The target is 50S ribosomal protein L7ae from Eubacteriales.

Target sequence: MKVKLINDKFLSLLGLCQKAGKMISGSMQCESAVRSGKVHLLIISEEASEATIDEFTHLCTNRNIPLIITGDKDELGSAIGKHSRTLLAVSDPVFKKLLLKKYQEIQHGGDR

Starting antibody Fv, numbered sequentially along each chain: VH: EVQLVESGGGLVQPGGSLRLSCAASGFTLSLNAVSWVRQAPGKGLEWVATIHYPGGITYYLDSVKGRFTISRDSSKNTLYLQMNSLRAEDTAVYYCAPNVLGALLYWGQGTLVTVSS VL: DIQMTQSPSSLSASVGDRVTITCKASQNKNDDVAWYQQKPGKAPKTLIYLASLLYTGVPSRFSGSGSGTDFTLTISSLQPEDFATYFCLQSGPNTVTFGQGTKVEIK

A model of the two together, with the target as the first chain:
């Protein structure tokens, strides 16, 4: 049985990140941003292909960029006001910490 | 709440084998990188192996490569460490811990492996 | 491999003292450093992650600071239950490296 790892508050933070101009989405754009050192956190949808997950895991590993695999494509896309999205790249260290803190709280079961 | 329970440790002779298990609840192992970490009696912590999902990419401490195999069973939400050709220096408490948020946030209580003739 | 050099290796302090433990990474880690407490015979417990974020349920007397290569764990007012060994850790996506540990003894 899978445990849900994001909630409406996490998705709202994604939306705020997008509104602040600190979110990059789209495969090509995320890959370019990772390679150029702009990415502080990569979010990969649970529905991503194994090839996509392997590619971006390798890219992020080589660059010491944290990544999380969570959410379905539709909810990630909707959170930033777009259609389905496989990849979201956070380009800001403050939003990285905010998102990761919320993610940890959800996994711990302490989020309101 | 996240809980991790390691098992399968015991006393074994050099050259022997053991299979460690780590059962998880409140956390989906198949969606995350997960590591085995060990601690010899009176010593510090030493990383042993990591498995990434879903491609199953694995990484090992050099001294265990070819002897240890990390794997998991998603249907049981369980991580494994198959340990072959065991040596005295493999004696340790073995912990499983997910790699989350640049850290090992959740730890089990560990399972003791003693390799002694 | 990234090395984590932790200091001091041990210290003695009184209840109420401010205790500071440092950890230096051999490469830039940004904020991807964590701190753990381990008591004898017990598993490590997470105190701090992402250099400065307090793990859920950890007393507020614990704090972390630093970025890049130099990181600090601070206990603002040492309590009797804080007798333990403390470790720093860096976790890259593929490998994990621990500091050597700092044993804190209460006078």
């Amino acid at each position: 049985m899978k445990v849900k790892l994001i909630n409406d508050k996490f998705l709202s933070l994604l939306g705020l990140c997008q509104k602040a101009g600190k979110m990059i989405s789209g495969s090509m754009q995320c890959e370019s941003a990772v390679r150029s050192g702009k990415v502080h956190l990569l979010i990969i949808s649970e529905e991503a292909s194994e090839a996509t997950i392997d590619e971006f895991t390798h890219l992020c590993t080589n660059r010491n960029i944290p990544l999380i695999i969570t959410g379905d494509k539709d909810e990630l896309g909707s959170a930033i006001g777009k259609h389905s999205r496989t990849l979201l790249a956070v380009s800001d260290p403050v939003f990285k910490k905010l998102l990761l803190k919320k993610y940890q709280e959800i996994q711990h079961g302490g989020d309101r | 709440e996240v809980q991790l329970v390691e098992s399968g440790g015991g006393l074994v002779q050099p050259g022997g084998s053991l299979r460690l298990s780590c059962a998880a609840s409140g956390f989906t192992l198949s969606l995350n990188a997960v590591s085995w970490v060990r601690q010899a009696p009176g010593k510090g912590l030493e990383w042993v192996a990591t498995i990434h999902y879903p491609g199953g990419i694995t990484y090992y401490l050099d001294s265990v490569k070819g002897r240890f195999t990390i794997s998991r069973d998603s249907s049981k939400n369980t991580l494994y460490l198959q340990m072959n050709s065991l040596r005295a220096e493999d004696t340790a408490v073995y912990y499983c811990a997910p790699n989350v948020l640049g850290a090992l946030l959740y730890w089990g209580q560990g399972t003791l492996v003693t390799v002694s003739s | 491999d990234i090395q984590m050099t932790q200091s001091p290796s041990s210290l003695s302090a009184s209840v109420g003292d401010r205790v500071t433990i440092t950890c230096k990474a051999s490469q830039n880690k940004n904020d991807d450093v964590a701190w753990y407490q381990q008591k004898p015979g017990k598993a490590p417990k997470t105190l701090i992650y992402l250099a400065s974020l307090l793990y859920t349920g950890v007393p507020s007397r614990f704090s972390g600071s630093g970025s890049g290569t130099d990181f600090t764990l601070t206990i603002s007012s040492l309590q009797p239950e804080d007798f333990a060994t403390y470790f720093c850790l860096q976790s890259g996506p593929n490998t994990v490296t621990f500091g050597q540990g700092t044993k804190v003894e209460i006078k």

All structures and effects on binding described here come from computation, not experiment.

## Round 1: VH Val100

VH Val100, which packs against target Tyr103 from CDR-H3, is changed to Leu. Should the binder carry this replacement, its affinity is predicted to rise, so the variant becomes the parent, the design on which later rounds build. Leucine only grazes target Tyr103 and Gln107, and VH Phe27 stops packing against Gln107. These contacts do not explain the gain.

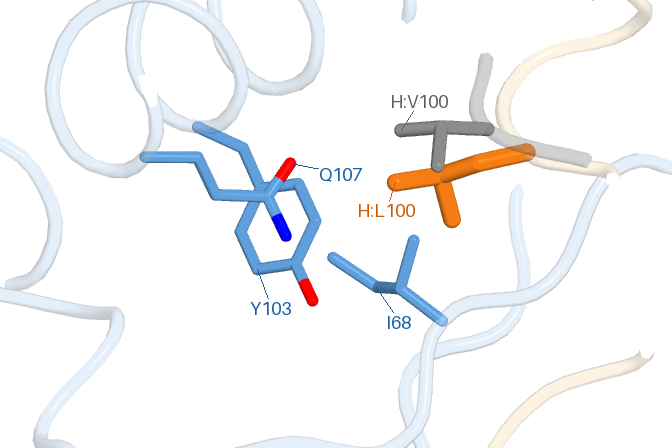
VH Val100 to Leu near target Ile68, Tyr103 and Gln107, with the old side chain gray, the new one orange and target residues blue. The close-ups each come from a single predicted structure, whose polar contacts are dashed; the text goes by what most predictions agree on, which may be fewer bonds.

## Round 2: VH Leu31 and Pro54, VL Gly92

The replacements are VH Leu31 to Tyr, VH Pro54 to Thr and VL Gly92 to Tyr. Leu31 rests on target Glu46, Pro54 lies against target Glu50, Ile53 and Asp54, and Gly92 has no lasting contact. The combination enhances predicted affinity and is carried forward.

VH Tyr31 hydrogen-bonds to target Lys2 and packs against Lys2, Glu46 and Ile69. VH Thr54 keeps target Ile53 and Asp54, and VL Tyr92 reaches target Pro66. The larger rings may cover more surface, but no replacement can be credited alone.

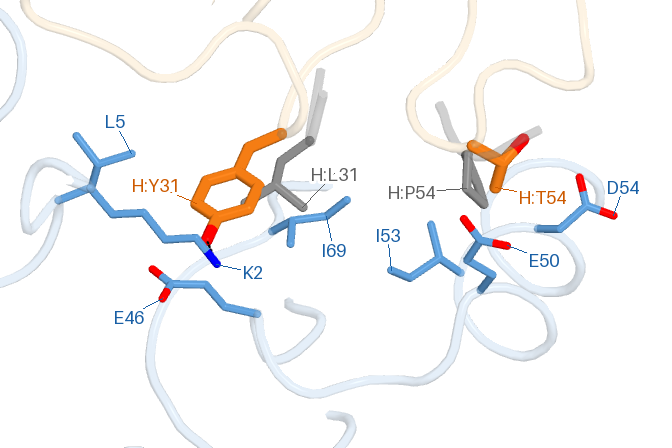
VH Pro54 to Thr and Leu31 to Tyr near target Lys2, Glu46, Ile53, Asp54 and Ile69.

## Round 3: VH Leu100 and Tyr106, VL Asp31

This round combines VH Leu100 to Trp, VH Tyr106 to Ser and VL Asp31 to Gln. The VH residues touch the target lightly around Gln107, while Asp31 forms salt bridges with target Lys96 and Lys97. Relative to the parent, the modelled interaction is weaker, and the variant is dropped.

VH Trp100 packs against target Leu100, Tyr103 and Gln104, but VH Ser106 loses contact and VL Gln31 merely brushes target Asn64. Losing the negative charge beside two lysines plausibly outweighs the added packing.

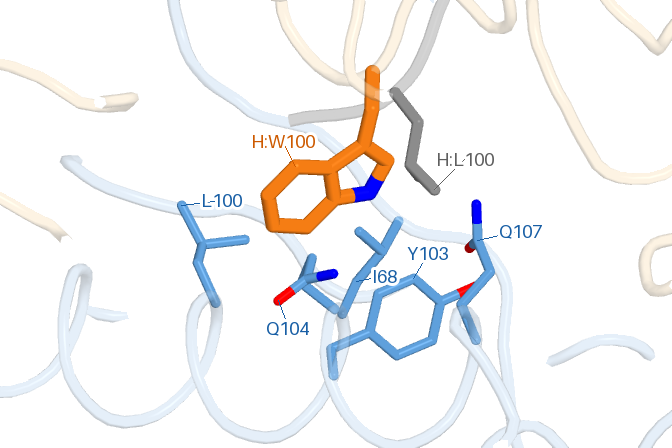
VH Leu100 to Trp near target Leu100, Tyr103 and Gln104.

## Round 4: VH Thr28 and Tyr53

VH Thr28, which skims target Lys2 and Val3, becomes Ala, and VH Tyr53, which lies on target Ile53 and Ile69, becomes Asp. With these in place, the target is predicted to be engaged less well, so the parent stays. Neither new residue holds a contact, and VH Thr54 leaves target Ile53. A short, charged aspartate is probably a poor partner for two isoleucines.

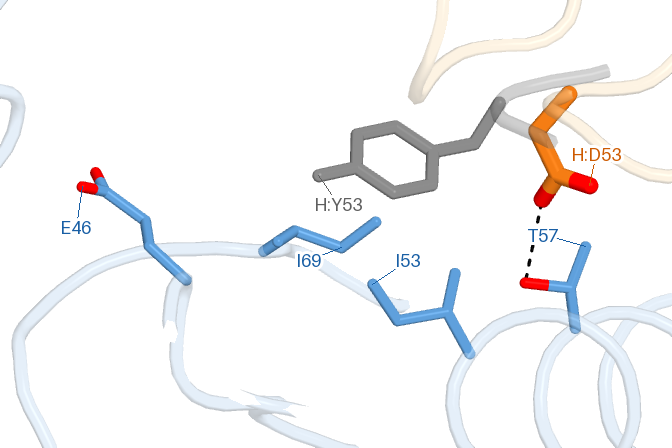
VH Tyr53 to Asp near target Ile53 and Ile69.

## Round 5: VL Ser52

Here VL Ser52 to Asn is examined, at a CDR-L2 position hydrogen-bonded to target Lys97. Predicted binding is essentially unaffected, and serine stays. Asparagine makes the same bond, suggesting that either small polar group serves.

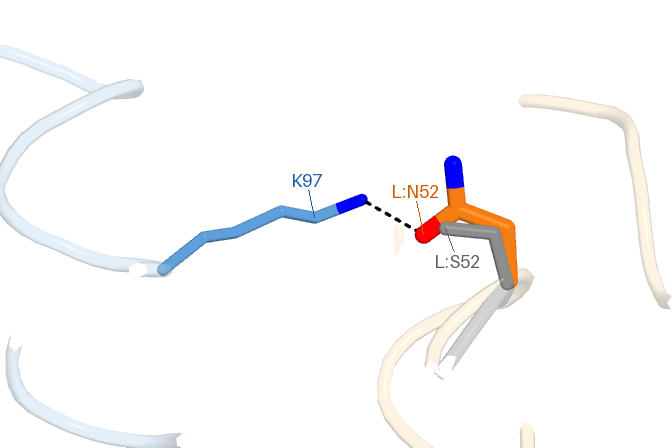
VL Ser52 to Asn beside target Lys97.

## Round 6: VL Tyr49 and Asn94

VL Tyr49 to Glu is paired with VL Asn94 to Gln. The framework tyrosine packs against and hydrogen-bonds to target Gln104, and Asn94 does likewise with target Thr61. Should the binder carry both, its affinity is expected to fall, and they are discarded.

VL Glu49 keeps both interactions, while VL Gln94 shifts its hydrogen bond to target Asn62. VL Leu50 loses its backbone bond to target Lys97, so removing the neighboring ring may unsettle CDR-L2.

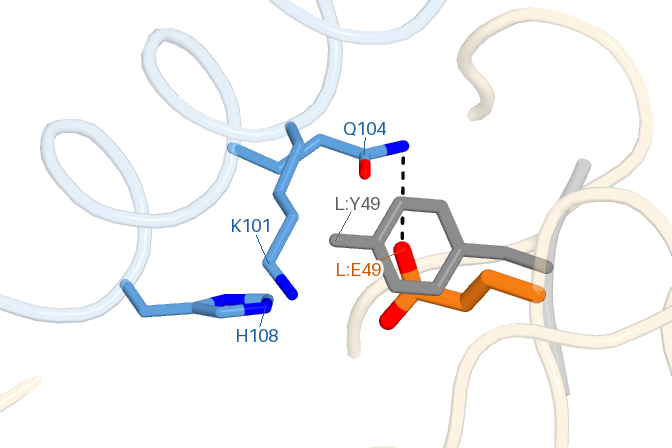
VL Tyr49 to Glu near target Lys101, Gln104 and His108.

## Round 7: VL Tyr92

VL Tyr92, resting on target Pro66 from CDR-L3, becomes Phe. The replacement is neutral with respect to predicted affinity and is not kept. Phenylalanine only grazes target Asn64, which suggests that neither the hydroxyl nor the proline contact matters much.

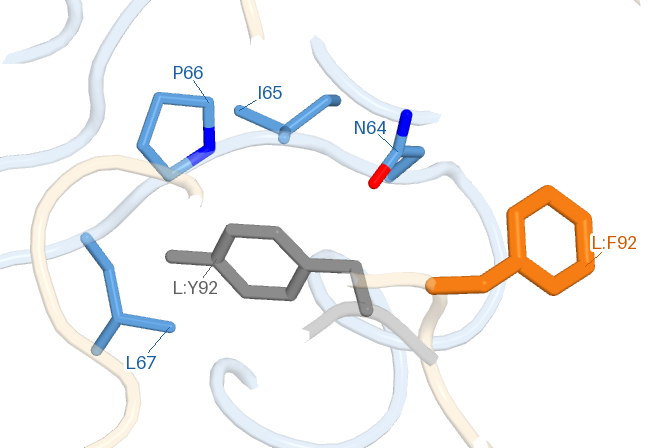
VL Tyr92 to Phe near target Asn64 and Pro66.

## Round 8: VH His52, Tyr53 and Ile57

CDR-H2 receives VH His52 to Lys, Tyr53 to Gln and Ile57 to Leu. The old residues respectively pack against target Thr57, cover target Ile53 and Ile69, and brush target Asp54. Relative to the parent, the set makes the computed interaction stronger and is adopted.

VH Lys52 hydrogen-bonds to target Thr61, VH Gln53 lies on target Leu67 and Ile69, and VH Leu57 packs against target His58 and Thr61. Together they appear to fit the helix and adjacent strand better, though their separate shares are unknown.

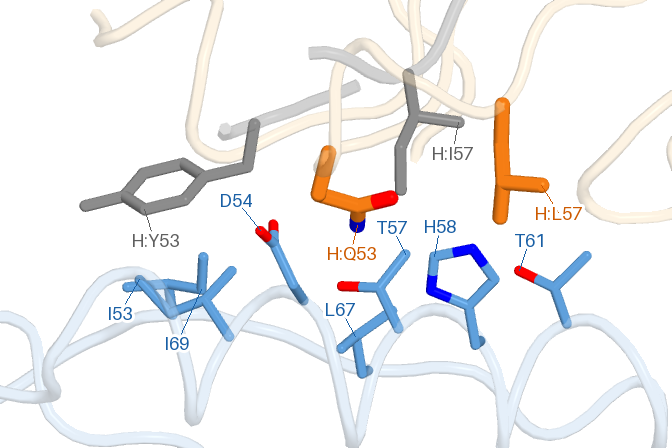
VH Tyr53 to Gln and Ile57 to Leu near target His58, Thr61, Leu67 and Ile69.

## Round 9: VL Tyr49 and Tyr92

VL Tyr49, bonded to and packed against target Gln104, becomes Leu, while VL Tyr92, now against target Asn64, becomes Phe. With both in place, predicted engagement is worse, and the parent stands.

VL Phe92 keeps its contact, but VL Leu49 cannot form the side-chain hydrogen bond and scarcely reaches target Gln104. Since Phe92 is neutral in round 7, position 49 is the likelier cause.

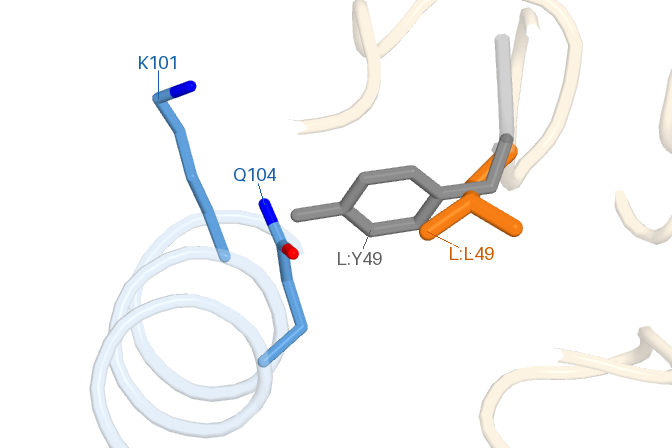
VL Tyr49 to Leu near target Lys101 and Gln104.

## Round 10: VH Tyr31, Lys52 and Gln53

Here VH Tyr31 to Asn, Lys52 to Phe and Gln53 to Glu are examined. The old residues meet the target at Glu46 and Ile69, at Thr61, and at Leu67 and Ile69, respectively. Modelled binding is diminished, and none is kept.

VH Asn31 makes only faint contact, and VH Phe52 packs against target Thr57 and Thr61 without the hydrogen bond. VH Glu53 keeps its neighbors but sets a charge against hydrophobic side chains. Any of these could contribute.

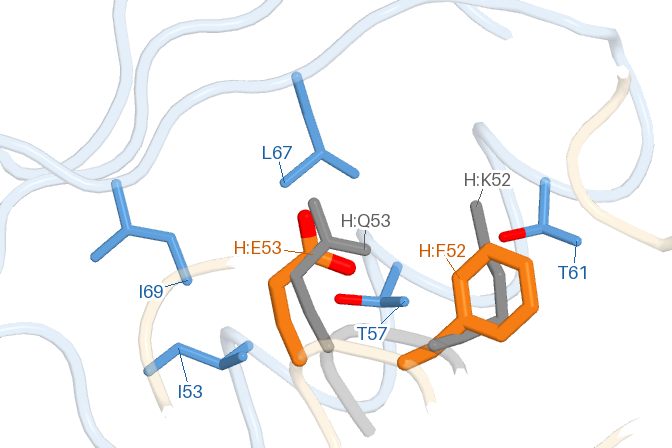
VH Gln53 to Glu and Lys52 to Phe near target Thr57, Thr61, Leu67 and Ile69.

## Round 11: VL Leu53

VL Leu53, which lies against target Lys97 and Lys101, becomes Gly. Should the binder carry this replacement, its predicted affinity will fall, so leucine stays. Glycine makes no lasting contact, and VL Tyr49 also loses its hold on target Gln104. Leucine probably both covers the lysines' hydrocarbon stems and supports the tyrosine.

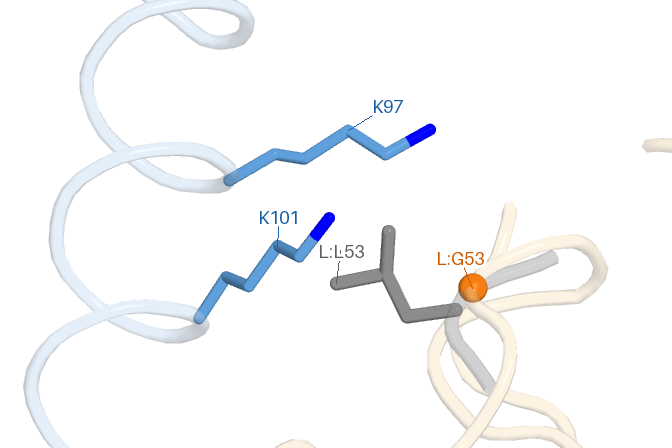
VL Leu53 to Gly near target Lys97 and Lys101.

## Round 12: VH Leu101

VH Leu101, packed against target Leu100 and Gln104, becomes Gly. The replacement enhances predicted affinity and enters the parent. Glycine only skims target Pro66 and Leu100, but VH Leu100 now packs against target Leu100 and Gln104, and VH Tyr59 reaches target Thr61. Removing bulk seems to let other residues settle closer.

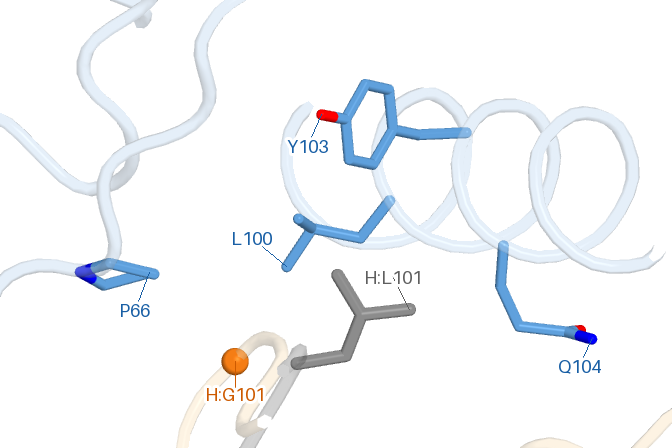
VH Leu101 to Gly near target Pro66, Leu100, Tyr103 and Gln104.

## Round 13: VH Phe27, Thr28 and Tyr31

CDR-H1 receives VH Phe27 to Ser, Thr28 to Gln and Tyr31 to Met. The first two brush target Gln107 and Lys2, respectively, and Tyr31 covers target Leu5, Glu46 and Ile69. Relative to the parent, the predicted interaction is weaker, and the set is rejected.

VH Ser27 still grazes the target, Gln28 loses contact and Met31 gives up target Leu5. VH Tyr59 also leaves target Thr61. Losing two aromatic rings may alter how the loop sits.

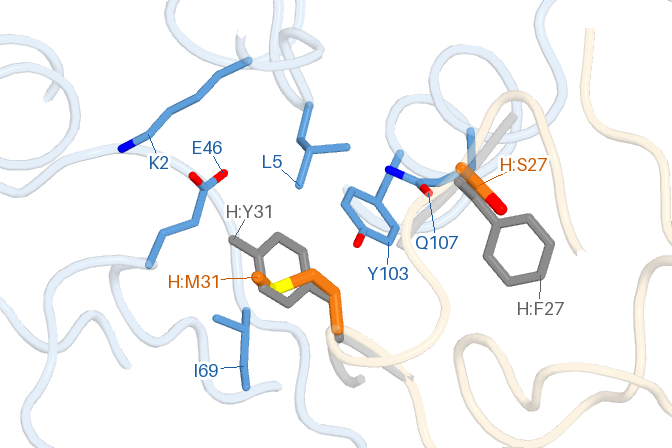
VH Tyr31 to Met and Phe27 to Ser near target Leu5, Glu46, Ile69 and Gln107.

## Round 14: VH Tyr106 and VL Tyr55

VH Tyr106 to Gly accompanies VL Tyr55 to Asn. Tyr106 bonds to the backbone of target Gln104 and packs against Gln107 and His108, while Tyr55 packs against Gln104 and His108 and bonds to the latter. With both replaced, the target is predicted to be engaged about as well, and the parent is retained.

VH Gly106 just touches target His108, and VL Asn55 hydrogen-bonds to target Gln104, which loses its bonds to VL Tyr49 and Thr56. The contacts do not explain why these losses cost so little.

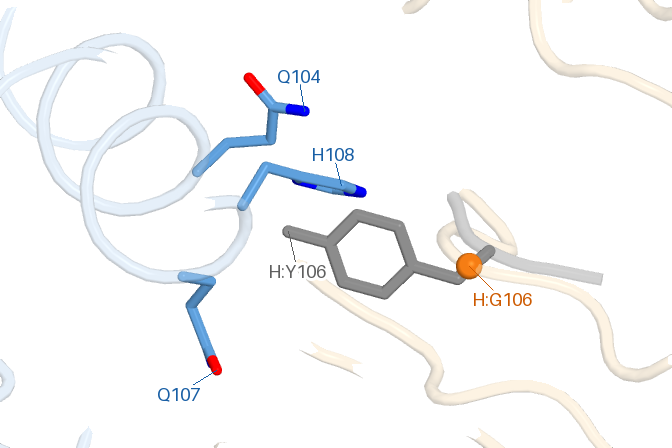
VH Tyr106 to Gly near target Gln104, Gln107 and His108.

## Round 15: VH Tyr31 and Gly101, VL Pro93

Here VH Tyr31 to Asn, VH Gly101 to Ser and VL Pro93 to Ser are examined. Tyr31 covers target Leu5, Glu46 and Ile69, Gly101 skims target Pro66 and Leu100, and Pro93 brushes target Thr61 and Asn64. Predicted binding is little affected, and the parent stays.

VH Asn31 keeps only target Ile69, and VL Asp31 loses its salt bridge to target Lys96. In possible compensation, VH Ser101 packs against target Pro66 and VL Ser93 forms a backbone hydrogen bond with target Asn64.

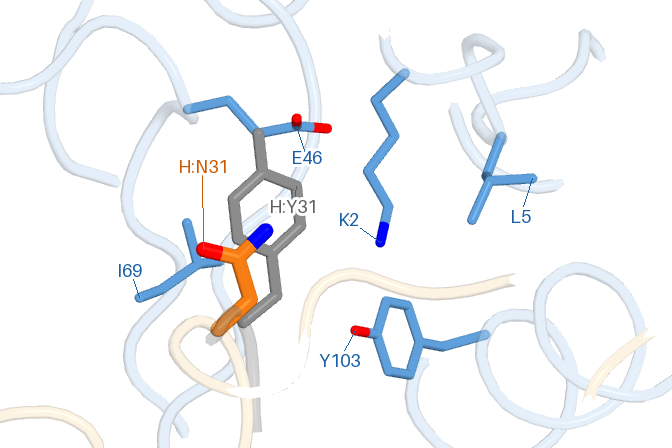
VH Tyr31 to Asn near target Leu5, Glu46 and Ile69.

## Round 16: VL Tyr92

VL Tyr92 to Phe is tried in the current parent, where tyrosine only grazes target Asn64. Should the binder carry it, affinity is expected to hold steady, so tyrosine remains. Phenylalanine makes the same light contact, again suggesting a dispensable hydroxyl.

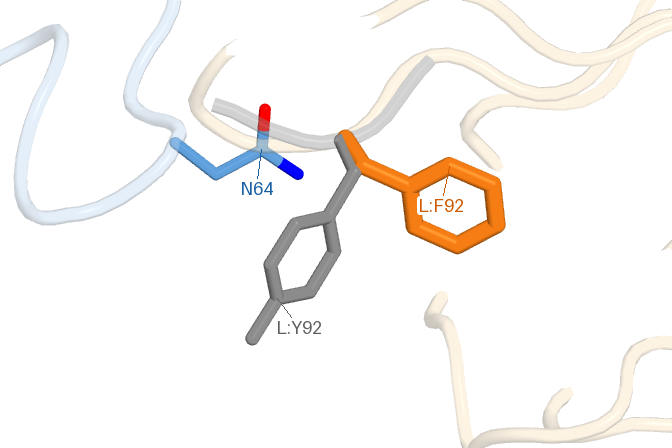
VL Tyr92 to Phe beside target Asn64.

## Round 17: VL Asn94

VL Asn94, now in faint contact with target Thr61, becomes His. The replacement is neutral for computed affinity and is not adopted. Histidine touches the threonine just as lightly, so this position probably contributes little in this parent.

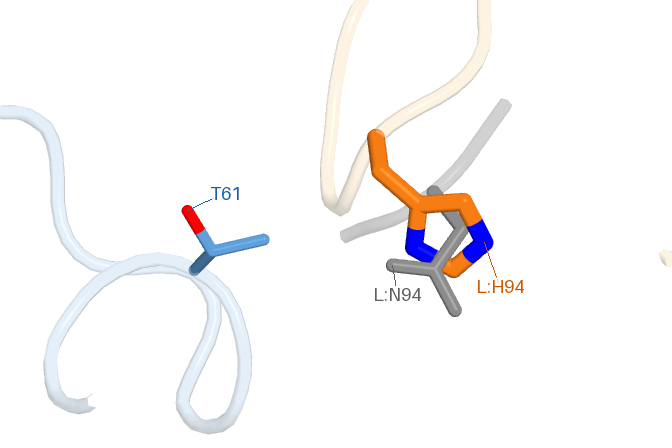
VL Asn94 to His beside target Thr61.

## Round 18: VH Val34 and VL Ser52

VH Val34, which has no lasting target contact, becomes Met, and VL Ser52, bonded to target Lys97, becomes Asn. Relative to the parent, the pair makes the predicted interaction stronger and is kept.

VH Met34 stays off the target, and VL Asn52 preserves the bond. VL Leu54 gains a backbone hydrogen bond to target Lys101, while VL Asp32 loses its salt bridge to target Lys96. Because Asn52 alone is neutral in round 5, methionine may act indirectly, but it is never tested by itself.

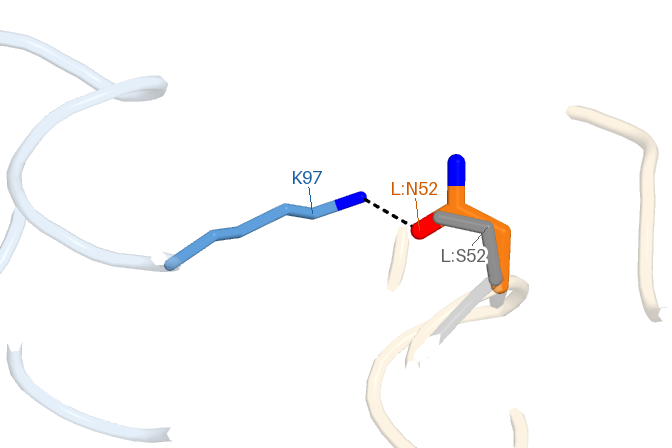
VL Ser52 to Asn beside target Lys97.

## The resulting design

The round 18 variant is the best overall, with a confidently modelled interface and predicted binding far stronger than at the start. It carries the replacements from rounds 1, 2, 8, 12 and 18.

Final sequence: VH: EVQLVESGGGLVQPGGSLRLSCAASGFTLSYNAMSWVRQAPGKGLEWVATIKQTGGLTYYLDSVKGRFTISRDSSKNTLYLQMNSLRAEDTAVYYCAPNLGGALLYWGQGTLVTVSS VL: DIQMTQSPSSLSASVGDRVTITCKASQNKNDDVAWYQQKPGKAPKTLIYLANLLYTGVPSRFSGSGSGTDFTLTISSLQPEDFATYFCLQSYPNTVTFGQGTKVEIK

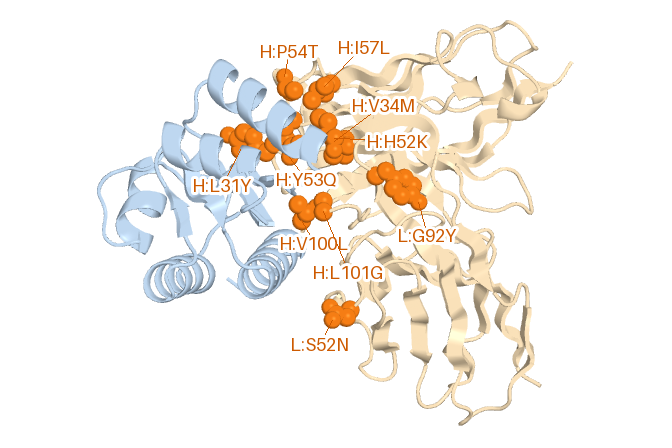
The final complex, with the target pale blue, the binder pale orange and side chains that differ from the start as orange spheres.

## What the target asks of a binder

Along the target helix from Lys96 to His108, the predictions favor an acidic VL Asp31 facing Lys96 and Lys97, a small polar residue at VL 52, and VL Leu53 against Lys97 and Lys101. VL Tyr49 offers target Gln104 both a ring and a hydrogen bond. In CDR-H3, they favor leucine at VH 100, against target Leu100 and Tyr103, and a very small neighbor at VH 101.

On the target helix bearing Thr57 and Thr61 and the strand bearing Leu67 and Ile69, they favor VH Lys52, Gln53, Thr54 and Leu57 as a group, mixing packing with hydrogen bonds. VH Tyr31 covers target Glu46 and Ile69, though asparagine is tolerated there in one combination.

The predictions argue against removing the VL Leu53 side chain or restoring leucine at VH 101. Less certainly, since the evidence comes from combined replacements, they disfavor an acid at VH 53, neutralizing VL Asp31 and replacing VL Tyr49.